# Side-chain swaps in a nanobody against a Streptosporangiaceae toxin

The target was a toxin from Streptosporangiaceae: MEVHKAALKHGIAHEDVVHATRGFLIAYPLAHEDEEGPRRELRLGPDRAGNLLETIVLYLDDGRELAIHAMPMRRKYRDLLRGGSRREHV

The starting nanobody, numbered sequentially rather than by an antibody scheme, was: QLQLVESGGGLVQAGGSMRLSCAASGSGITNAMGWHRQAPGKQRELVAAISYYNTFIDDSVKGRFTISRDNTKNTVYLQMNSLKVEDTAVYYCARFGSVYYGPRYWGQGTQVTVSS

Structure prediction before any mutation:
């Protein structure tokens, strides 16, 4: 996992960004109106101390993965971890 | 086809210990596996999770619960120590998927009852 300087601006250590993005629990594709540029993915995973981080990863054209955002996981993402009786899509 | 089979639940006195097991068959252990619990009248909540590289333990059980896995047995364990009445719930093993949103496959659940 490569880490862009922008992913460090919220005070998350480089090693914690690598740890959370490699050992993520959930990866969620970011689908939005603007399709220009690389594919974007939200990842939820713990840092080295076990604190949940939210991160954004780009899938570069050469196959590299680049972390561009990292911060403590916001409360709005807790529902994704909770899970439920959701039906599986084919 | 992936199947998750939980075992180890039951009745225990407060302060006691219990170990839950989740055996995965079919596709084996994936990127992340989790233990959730659901107490009566409450939403199902993530308690602990384990991926290839790291673990998560919810703050409500940190220092009391640990999660581990044995890849040779395709099994994930939840060790629960210093149990409290508040830990009473049905505990579910779940597989997290990188392709699907949130937990995708669930075990049948195992009841844990902590008596005072």
């Amino acid at each position: 996992m490569e880490v862009h300087k922008a992913a460090l601006k919220h005070g998350i250590a480089h090693e914690d960004v690598v740890h959370a993005t490699r050992g993520f629990l959930i990866a969620y594709p970011l689908a939005h109106e603007d399709e220009e540029g690389p594919r974007r993915e939200l990842r939820l995973g713990p840092d080295r101390a076990g604190n949940l981080l939210e991160t954004i990863v780009l899938y570069l054209d050469d196959g590299r993965e680049l972390a561009i955002h990292a911060m403590p996981m916001r409360r709005k993402y807790r529902d994704l971890l909770r899970g439920g009786s959701r039906r599986e899509h084919v | 086809q992936l199947q998750l089979v939980e075992s180890g639940g039951g009745l225990v006195q407060a302060g006691g210990s219990m170990r839950l097991s989740c055996a995965a068959s079919g596709s084996g252990i994936t990127n992340a596996m989790g233990w959730h619990r659901q107490a009566p009248g409450k939403q199902r909540e993530l308690v602990a999770a384990i991926s290839y590289y790291n673990t998560f333990i919810d703050d409500s059980v940190k220092g009391r619960f640990t999660i581990s896995r044995d890849n040779t047995k395709n099994t994930v364990y939840l060790q629960m120590n210093s149990l409290k009445v508040e830990d009473t719930a049905v505990y579910y093993c779940a597989r997290f998927g990188s392709v699907y949103y949130g937990p995708r496959y669930w075990g049948q659940g195992t009841q844990v009852t902590v008596s005072s």

All structures and outcomes described here were computed, and remain plausible predictions that no experiment has checked.

## Ser98 to Thr and Arg104 to Phe

Swapping Ser98 to Thr and Arg104 to Phe, both in CDR3, was predicted to be beneficial, and the variant became the parent, the design on which further swaps were made. The starting nanobody had no reliable placement on the toxin. Now Thr98 lay against target Ile26 and Ala27, and Phe104 against target Leu81 and Gly83. A phenyl ring plausibly suited that nonpolar patch better than a charged arginine, although either swap could have contributed.

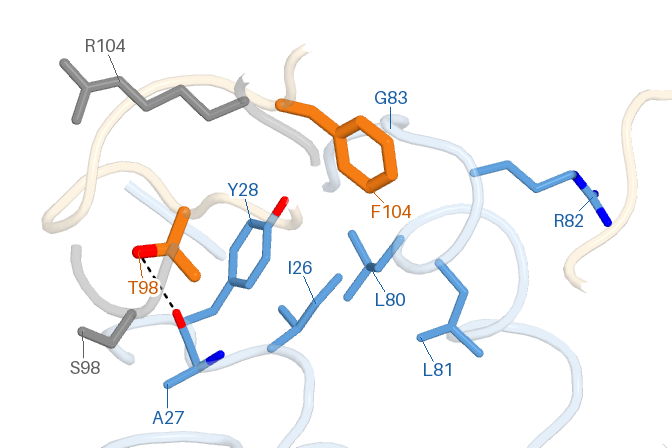
Arg104 to Phe and Ser98 to Thr, with old side chains in gray, new ones in orange, and target residues including Ile26, Ala27 and Leu81 in blue. In every panel, a dashed line is a polar contact in that particular model; some don't hold up in repeat predictions, and the text doesn't count them.

## Ser51 to Leu and Tyr100 to Ile

With Ser51 to Leu in CDR2 and Tyr100 to Ile in CDR3, the variant scored far below the parent. Ser51 had hydrogen-bonded to the backbone of target Gly23, and Tyr100 had rested on target Pro29; the variant could not be placed with confidence. Leucine lacks a hydroxyl and may have crowded the target backbone.

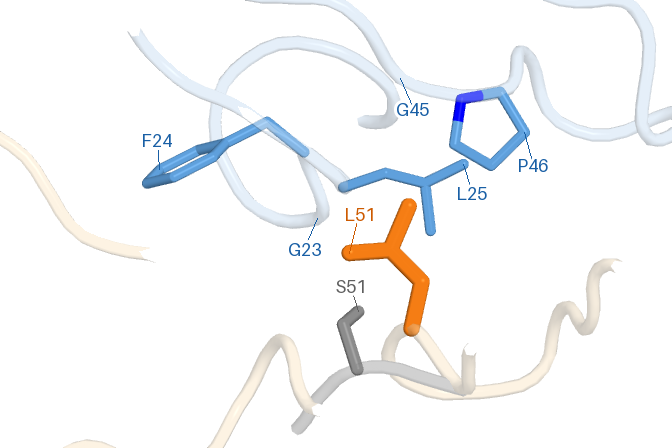
Ser51 to Leu beside target Gly23, Phe24 and Leu25.

## Ala32 to Trp, Phe56 to His and Phe96 to Ile

The swaps Ala32 to Trp, Phe56 to His and Phe96 to Ile, one in each CDR, made the modelled interaction much weaker. In the parent, Ala32 touched target Leu25, Phe56 touched target Leu52, and Phe96 met target Leu25, Ile26 and Leu81. No clear binding mode remained, perhaps because bulky tryptophan or polar histidine upset this hydrophobic fit.

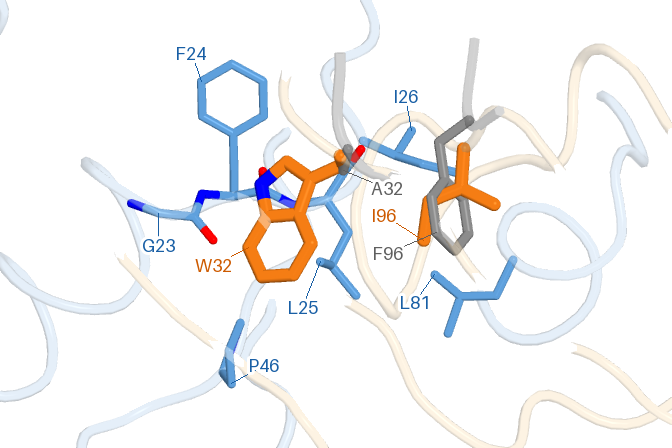
Phe96 to Ile and Ala32 to Trp, laid onto the parent's pose, near target Leu25, Ile26 and Leu81.

## Gly97 to Pro and Pro103 to Arg

The CDR3 variant carrying Gly97 to Pro and Pro103 to Arg was predicted to bind far better, and became the parent. Where Gly97 had only grazed target Ile26, Pro97 packed against it and formed a main-chain hydrogen bond with the backbone of target Ala27. Proline restricts backbone motion and may have held the loop against this target strand. Position 103 had no lasting contact before or after, but losing its proline could also have reshaped the loop.

Elsewhere, binder His36, Phe56 and Phe104 gained target Arg82, Leu25 and Leu80, respectively, while binder Phe96, Thr98 and Tyr100 lost their packing with target Leu81, Ala27 and Pro29.

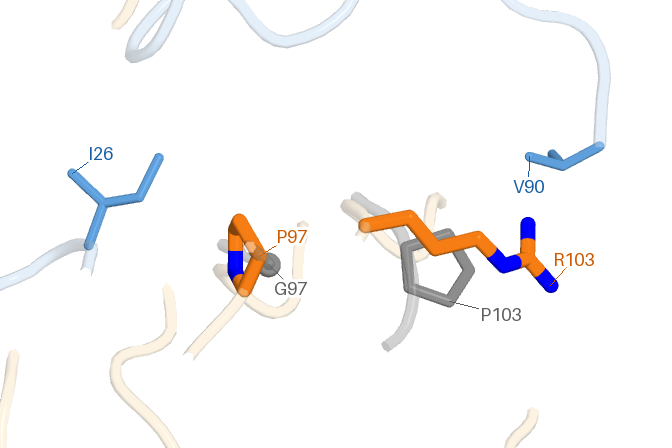
Gly97 to Pro and Pro103 to Arg, with target Ile26 and Val90.

## Val99 to Met, Arg103 to Trp and Phe104 to Leu

Together, Val99 to Met, Arg103 to Trp and Phe104 to Leu in CDR3 were predicted to be strongly deleterious. Val99 had touched target Glu41, Phe104 had spanned target Ile26, Leu80, Leu81 and Gly83, and Arg103 had no regular partner. The variant's placement became uncertain, possibly because leucine was too small to bridge the target's strand and helix.

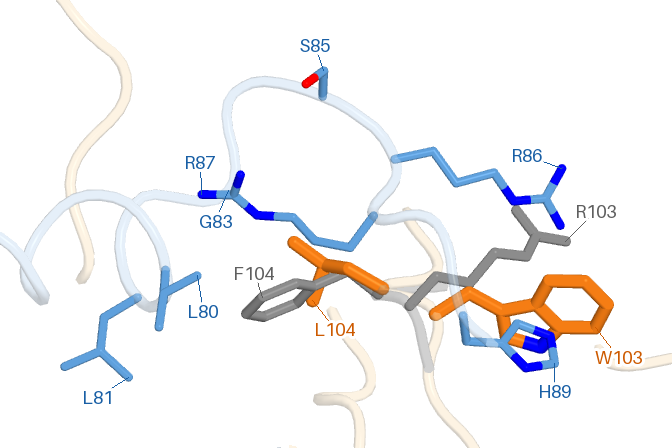
Phe104 to Leu and Arg103 to Trp, with target Leu80, Leu81 and Gly83.

## Tyr53 to Phe and Asn54 to Asp

Changing Tyr53 to Phe and Asn54 to Asp in CDR2 weakened the modelled interaction. The ring at 53 stayed on target Arg22 and added Gly23. Asp54 still hydrogen-bonded to target His19, but lost asparagine's bond to that residue's backbone and its packing with target Gly23 and Pro46. Aspartate cannot donate hydrogen bonds as an amide does, and its charge may have been unwelcome near backbone carbonyls.

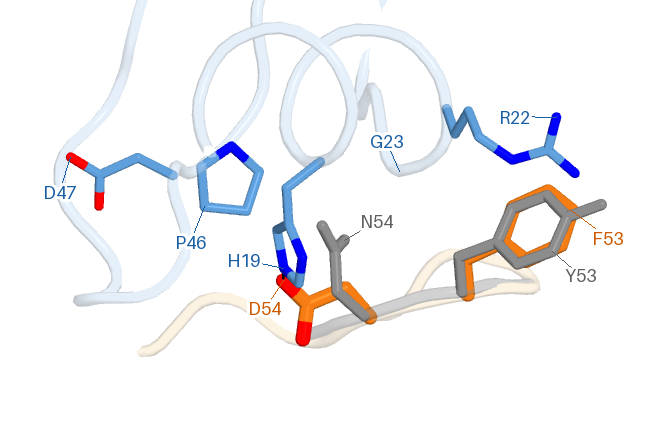
Asn54 to Asp and Tyr53 to Phe near target His19, Arg22 and Gly23.

## Ala49 to Asp and Thr98 to Phe

A variant with Ala49 to Asp in CDR2 and Thr98 to Phe in CDR3 was predicted to bind far worse. Ala49 had sat against target Leu25, Thr98 had brushed target Phe24 and Ala27, and no dependable complex emerged after the swaps. Burying a carboxylate against leucine is costly, and the new ring may also have lacked room.

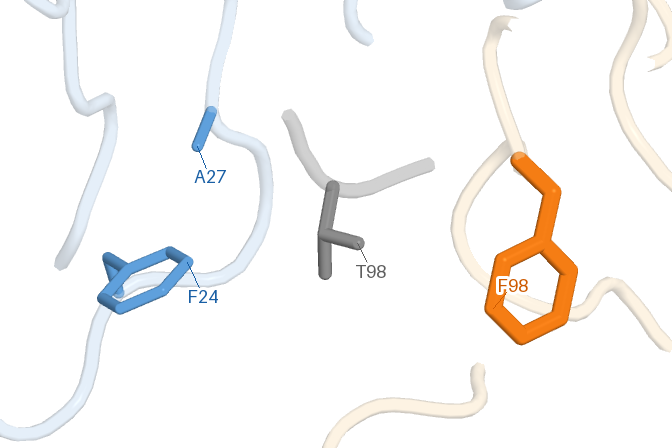
Thr98 to Phe, superimposed on the parent's pose, beside target Phe24 and Ala27.

## Phe56 to Gly and Tyr100 to Ser

Trimming Phe56 to Gly in CDR2 and Tyr100 to Ser in CDR3 gave a variant that scored far below the parent. Phe56 had covered target Leu25 and Leu52, whereas glycine only skimmed target Pro46 and Gly50. The nanobody shifted, and its His36 left target Arg82. Ser100 lightly met target Ala27 to Pro29, where tyrosine had made no steady contact, so the missing ring at 56 was the likelier cause.

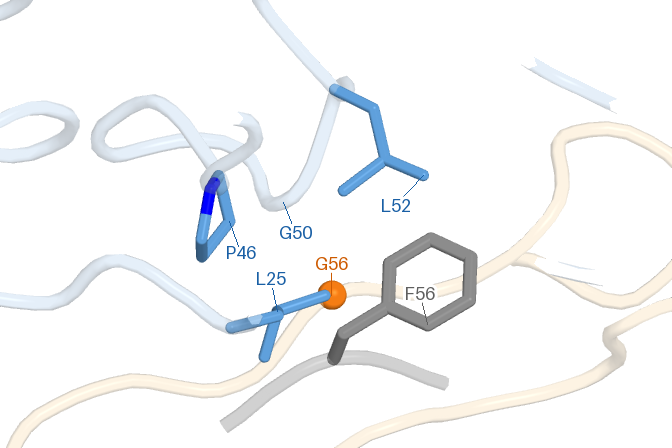
Phe56 to Gly with target Leu25, Pro46, Gly50 and Leu52.

## Ala32 to Tyr and Ser51 to Trp

After Ala32 to Tyr in CDR1 and Ser51 to Trp in CDR2, the modelled interaction was much weaker. The small originals had fitted against target Leu25 and the Gly23 backbone, respectively. With aromatics there, the nanobody found no convincing orientation, suggesting little spare room at one or both sites.

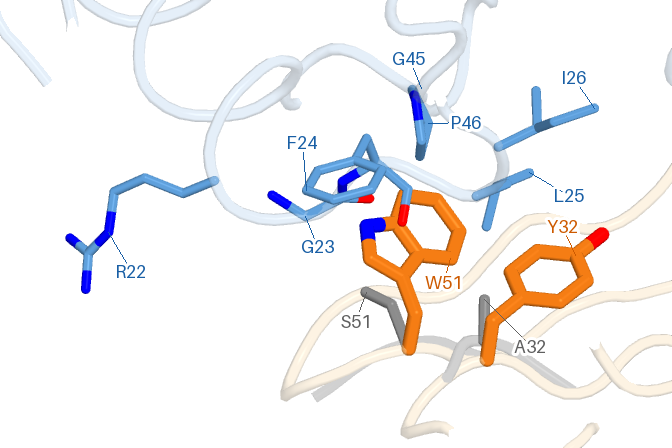
Ser51 to Trp and Ala32 to Tyr, overlaid on the parent's pose, near target Gly23 and Leu25.

## Ser51 to Asp and Arg103 to Phe

Pairing Ser51 to Asp in CDR2 with Arg103 to Phe in CDR3 was predicted to be highly deleterious. Asp51 touched target Gly23 but lost serine's hydrogen bond to its backbone. Position 103 remained without a partner, and binder Tyr100 regained target Pro29. A charge stranded beside the target backbone probably outweighed that gain.

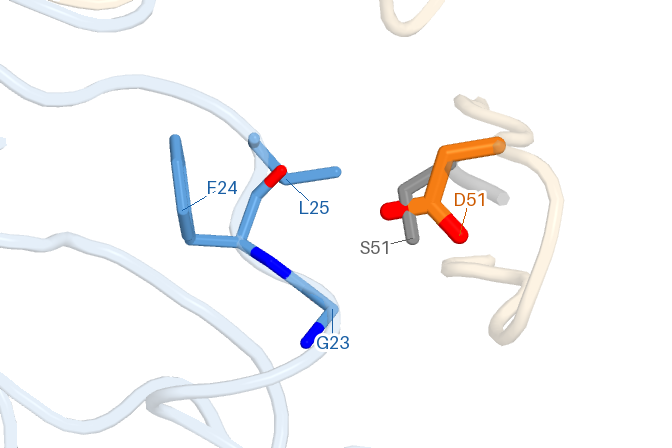
Ser51 to Asp beside target Gly23, Phe24 and Leu25.

## Asn54 to Gly and Arg103 to Glu

The combination of Asn54 to Gly in CDR2 and Arg103 to Glu in CDR3 was predicted to be neutral, and the parent was kept. Glycine gave up the hydrogen bonds to target His19, and Glu103, like arginine, had no steady partner. Binder Arg44 gained a backbone hydrogen bond with target Arg82, and Val99 reached target Ala27, while binder Phe56 and Trp106 left target Leu25 and Arg82. The asparagine's bonds were apparently dispensable or compensated.

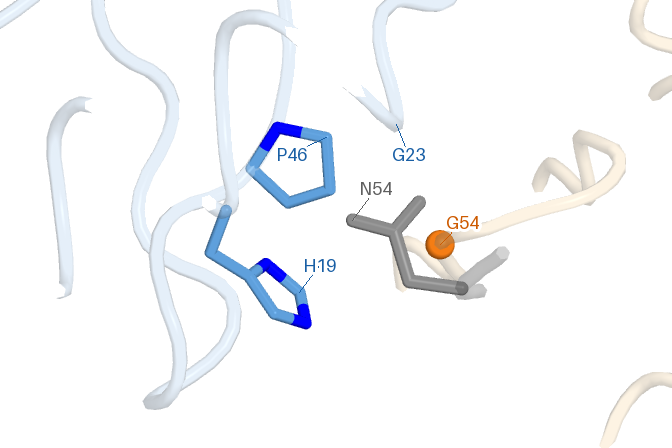
Asn54 to Gly with target His19, Gly23 and Pro46.

## Val99 to Ser and Gly102 to Pro

With Val99 to Ser and Gly102 to Pro in CDR3, the modelled interaction grew stronger, and both swaps were carried forward. Valine had merely leaned on target Glu41; serine hydrogen-bonded to it, a better chemical match for a carboxylate. Pro102 grazed target Tyr28, where glycine had no lasting contact, and may have stiffened the loop. The gain came although binder Phe104 lost target Leu80 and Trp106 lost target Arg82.

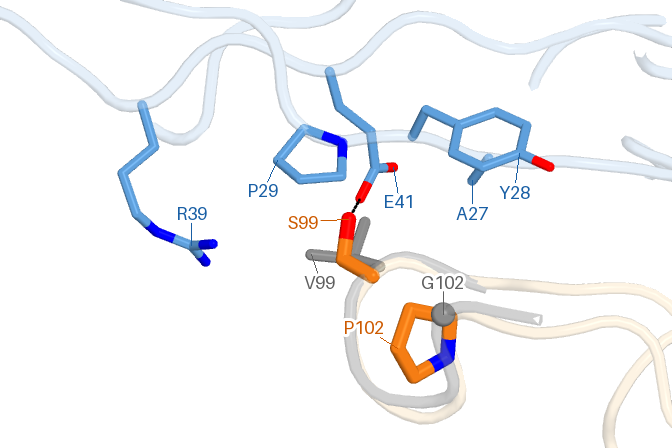
Val99 to Ser and Gly102 to Pro near target Tyr28 and Glu41.

## Tyr53 to Lys and Phe96 to Arg

Swapping Tyr53 to Lys in CDR2 and Phe96 to Arg in CDR3 made predicted binding far worse. Tyr53 had lain on target Arg22 and Gly23, and Phe96 on target Leu25 and Ile26; the variant had no trustworthy pose. Lysine may have been repelled by the target arginine, while Arg96 would have brought charge into a hydrophobic patch.

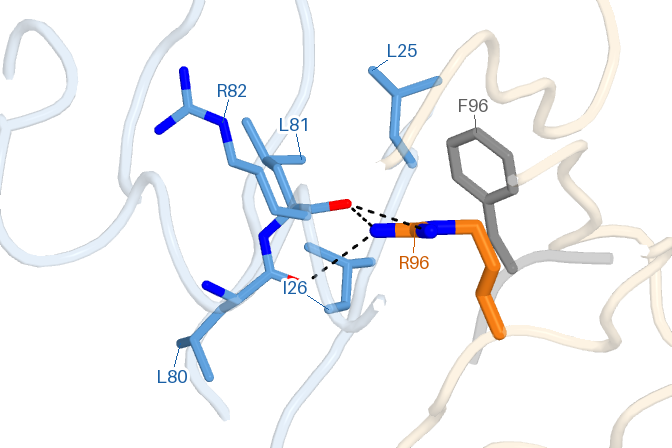
Phe96 to Arg with target Leu25, Ile26 and Leu81.

## Asn54 to Gln and Ser99 to Trp

The variant bearing Asn54 to Gln in CDR2 and Ser99 to Trp in CDR3 scored far below the parent. The longer amide kept a hydrogen bond to target His19 but lost those to the His19 and Gly23 backbone, and binder Ser51 lost its bond to Gly23 too. Trp99 traded the bond with target Glu41 for packing against target Arg39. Added bulk seemingly disturbed both polar sites.

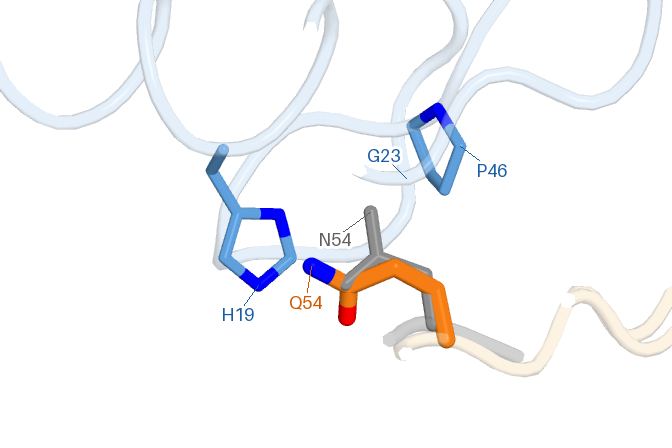
Asn54 to Gln beside target His19, Gly23 and Pro46.

## Asn31 to Leu, Phe56 to Tyr and Phe96 to Leu

Across the three CDRs, Asn31 to Leu, Phe56 to Tyr and Phe96 to Leu left the modelled interaction about unchanged, and the parent stayed. Neither residue at 31 engaged the toxin steadily. Tyr56 added target Pro46 to Leu25 and Leu52, and Leu96 retained target Leu25 and Ile26, suggesting that position 96 needed no aromatic ring. Binder Phe104 regained target Leu80, while Thr98 lost target Phe24.

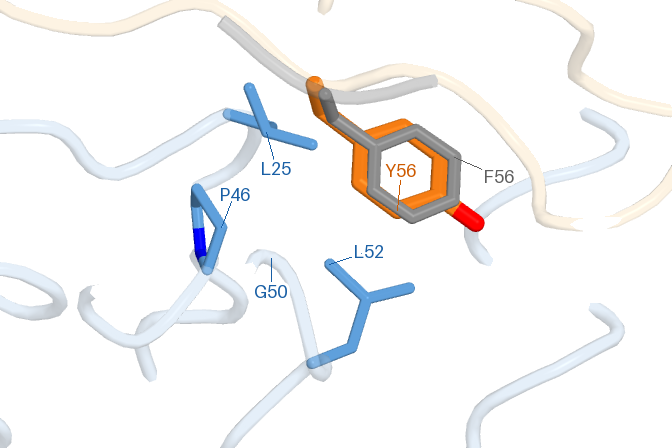
Phe56 to Tyr with target Leu25, Pro46 and Leu52.

## Ser51 to Asn and Asn54 to Gly

In CDR2, Ser51 to Asn with Asn54 to Gly scored about level with the parent and was not retained. Asn51 hydrogen-bonded to the backbone of target Phe24 as well as Gly23, whereas Gly54 lost hold of the target. A somewhat larger side chain therefore seemed acceptable at 51 if neutral and polar.

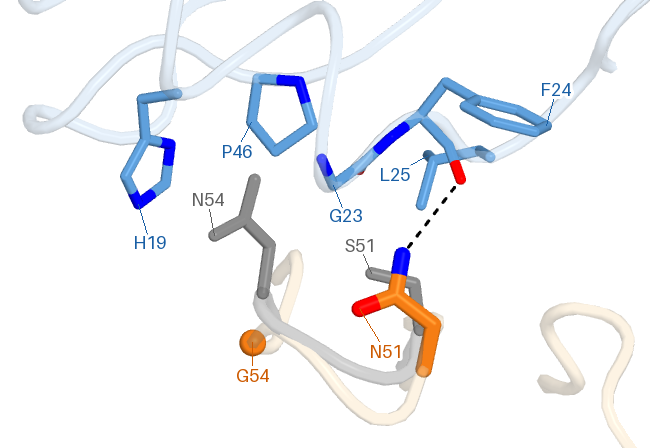
Ser51 to Asn and Asn54 to Gly near target His19, Gly23 and Phe24.

## Thr98 to Val and Phe104 to Asn

The CDR3 swaps Thr98 to Val and Phe104 to Asn were predicted to be severely deleterious. Thr98 had contacted target Phe24, and Phe104 target Ile26 and Gly83; afterwards the complex was poorly defined. Valine nearly matches threonine in shape, so replacing the ring with a small polar amide was the likelier cause, though the lost hydroxyl may have mattered.

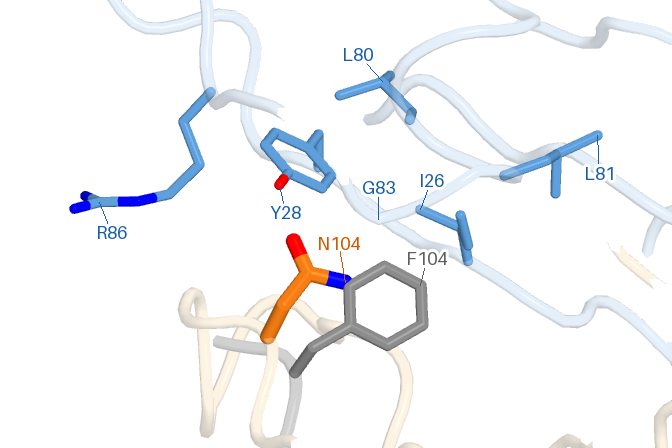
Phe104 to Asn with target Ile26, Leu81 and Gly83.

## Ser51 to Thr, Phe56 to Tyr and Phe96 to Leu

A variant combining Ser51 to Thr and Phe56 to Tyr in CDR2 with Phe96 to Leu in CDR3 scored above the parent and replaced it. Thr51 stayed against target Gly23 without serine's hydrogen bond. Tyr56 again added target Pro46 and Leu96 kept target Leu25 and Ile26, while binder Phe104 lost Ile26. The same swaps at 56 and 96 had been predicted neutral alongside Asn31 to Leu, which pointed to threonine without isolating it. The contacts did not explain its apparent advantage.

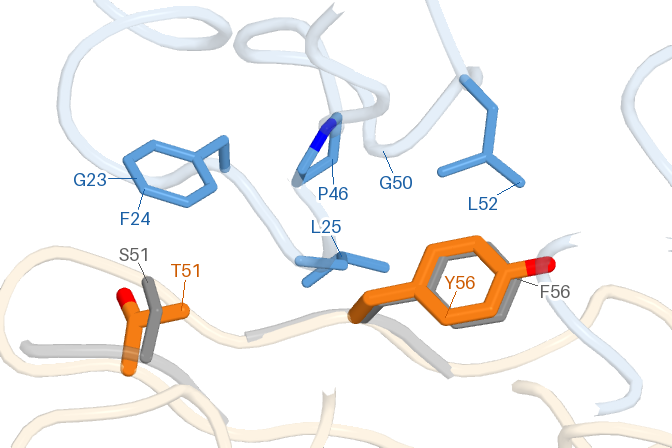
Phe56 to Tyr and Ser51 to Thr near target Gly23, Leu25, Pro46 and Leu52.

## Asn54 to Gly and Thr55 to Phe

Changing Asn54 to Gly and Thr55 to Phe in CDR2 made little difference to predicted binding, and the parent was kept. Glycine gave up the hydrogen bonds to target His19 and Gly23, Phe55 only brushed target Pro46, as threonine had, and binder Phe104 regained target Leu80. Once more, Asn54 seemed less important than its contacts implied.

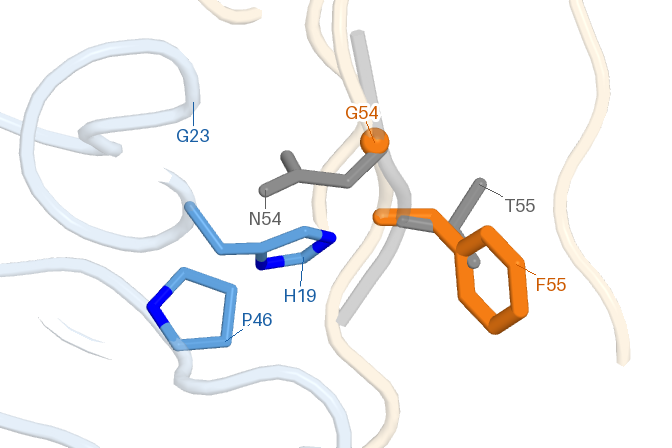
Asn54 to Gly and Thr55 to Phe with target His19, Gly23 and Pro46.

## The resulting design and what the target favors

The best design scored far above the start and had a confidently predicted interface. It carried Ser51 to Thr, Phe56 to Tyr, Phe96 to Leu, Gly97 to Pro, Ser98 to Thr, Val99 to Ser, Gly102 to Pro, Pro103 to Arg and Arg104 to Phe.

Its sequence was: QLQLVESGGGLVQAGGSMRLSCAASGSGITNAMGWHRQAPGKQRELVAAITYYNTYIDDSVKGRFTISRDNTKNTVYLQMNSLKVEDTAVYYCARLPTSYYPRFYWGQGTQVTVSS

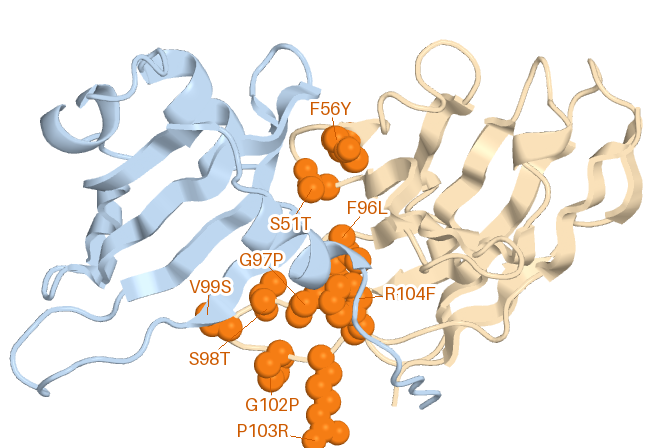
The final complex, with the target pale blue, the binder pale orange and side chains that differ from the start as orange spheres.

Because swaps always came in groups, the preferences of single positions remained inferences. The predictions favored nonpolar cover for the target strand around Leu25 and Ile26: small alanines at binder positions 32 and 49, Phe or Tyr at 56, and Leu or Phe at 96. In CDR3 they favored Pro97 bonded to the backbone of target Ala27, a compact Thr98 against target Phe24, and Ser99 bonded to target Glu41, accompanied by Pro102. Phe104 suited the patch from target Leu81 to Gly83, which framework His36, Gln43, Leu46 and Trp106 also contacted.

Near target His19 to Gly23, the predictions favored a small, neutral, polar residue at binder position 51, an aromatic at 53, and Asn or Gly at 54. They disfavored variants with charge at 49, 51, 53, 54 or 96, with large side chains at 32, 51, 98 or 99, or without a hydrophobic ring at 56 or 104.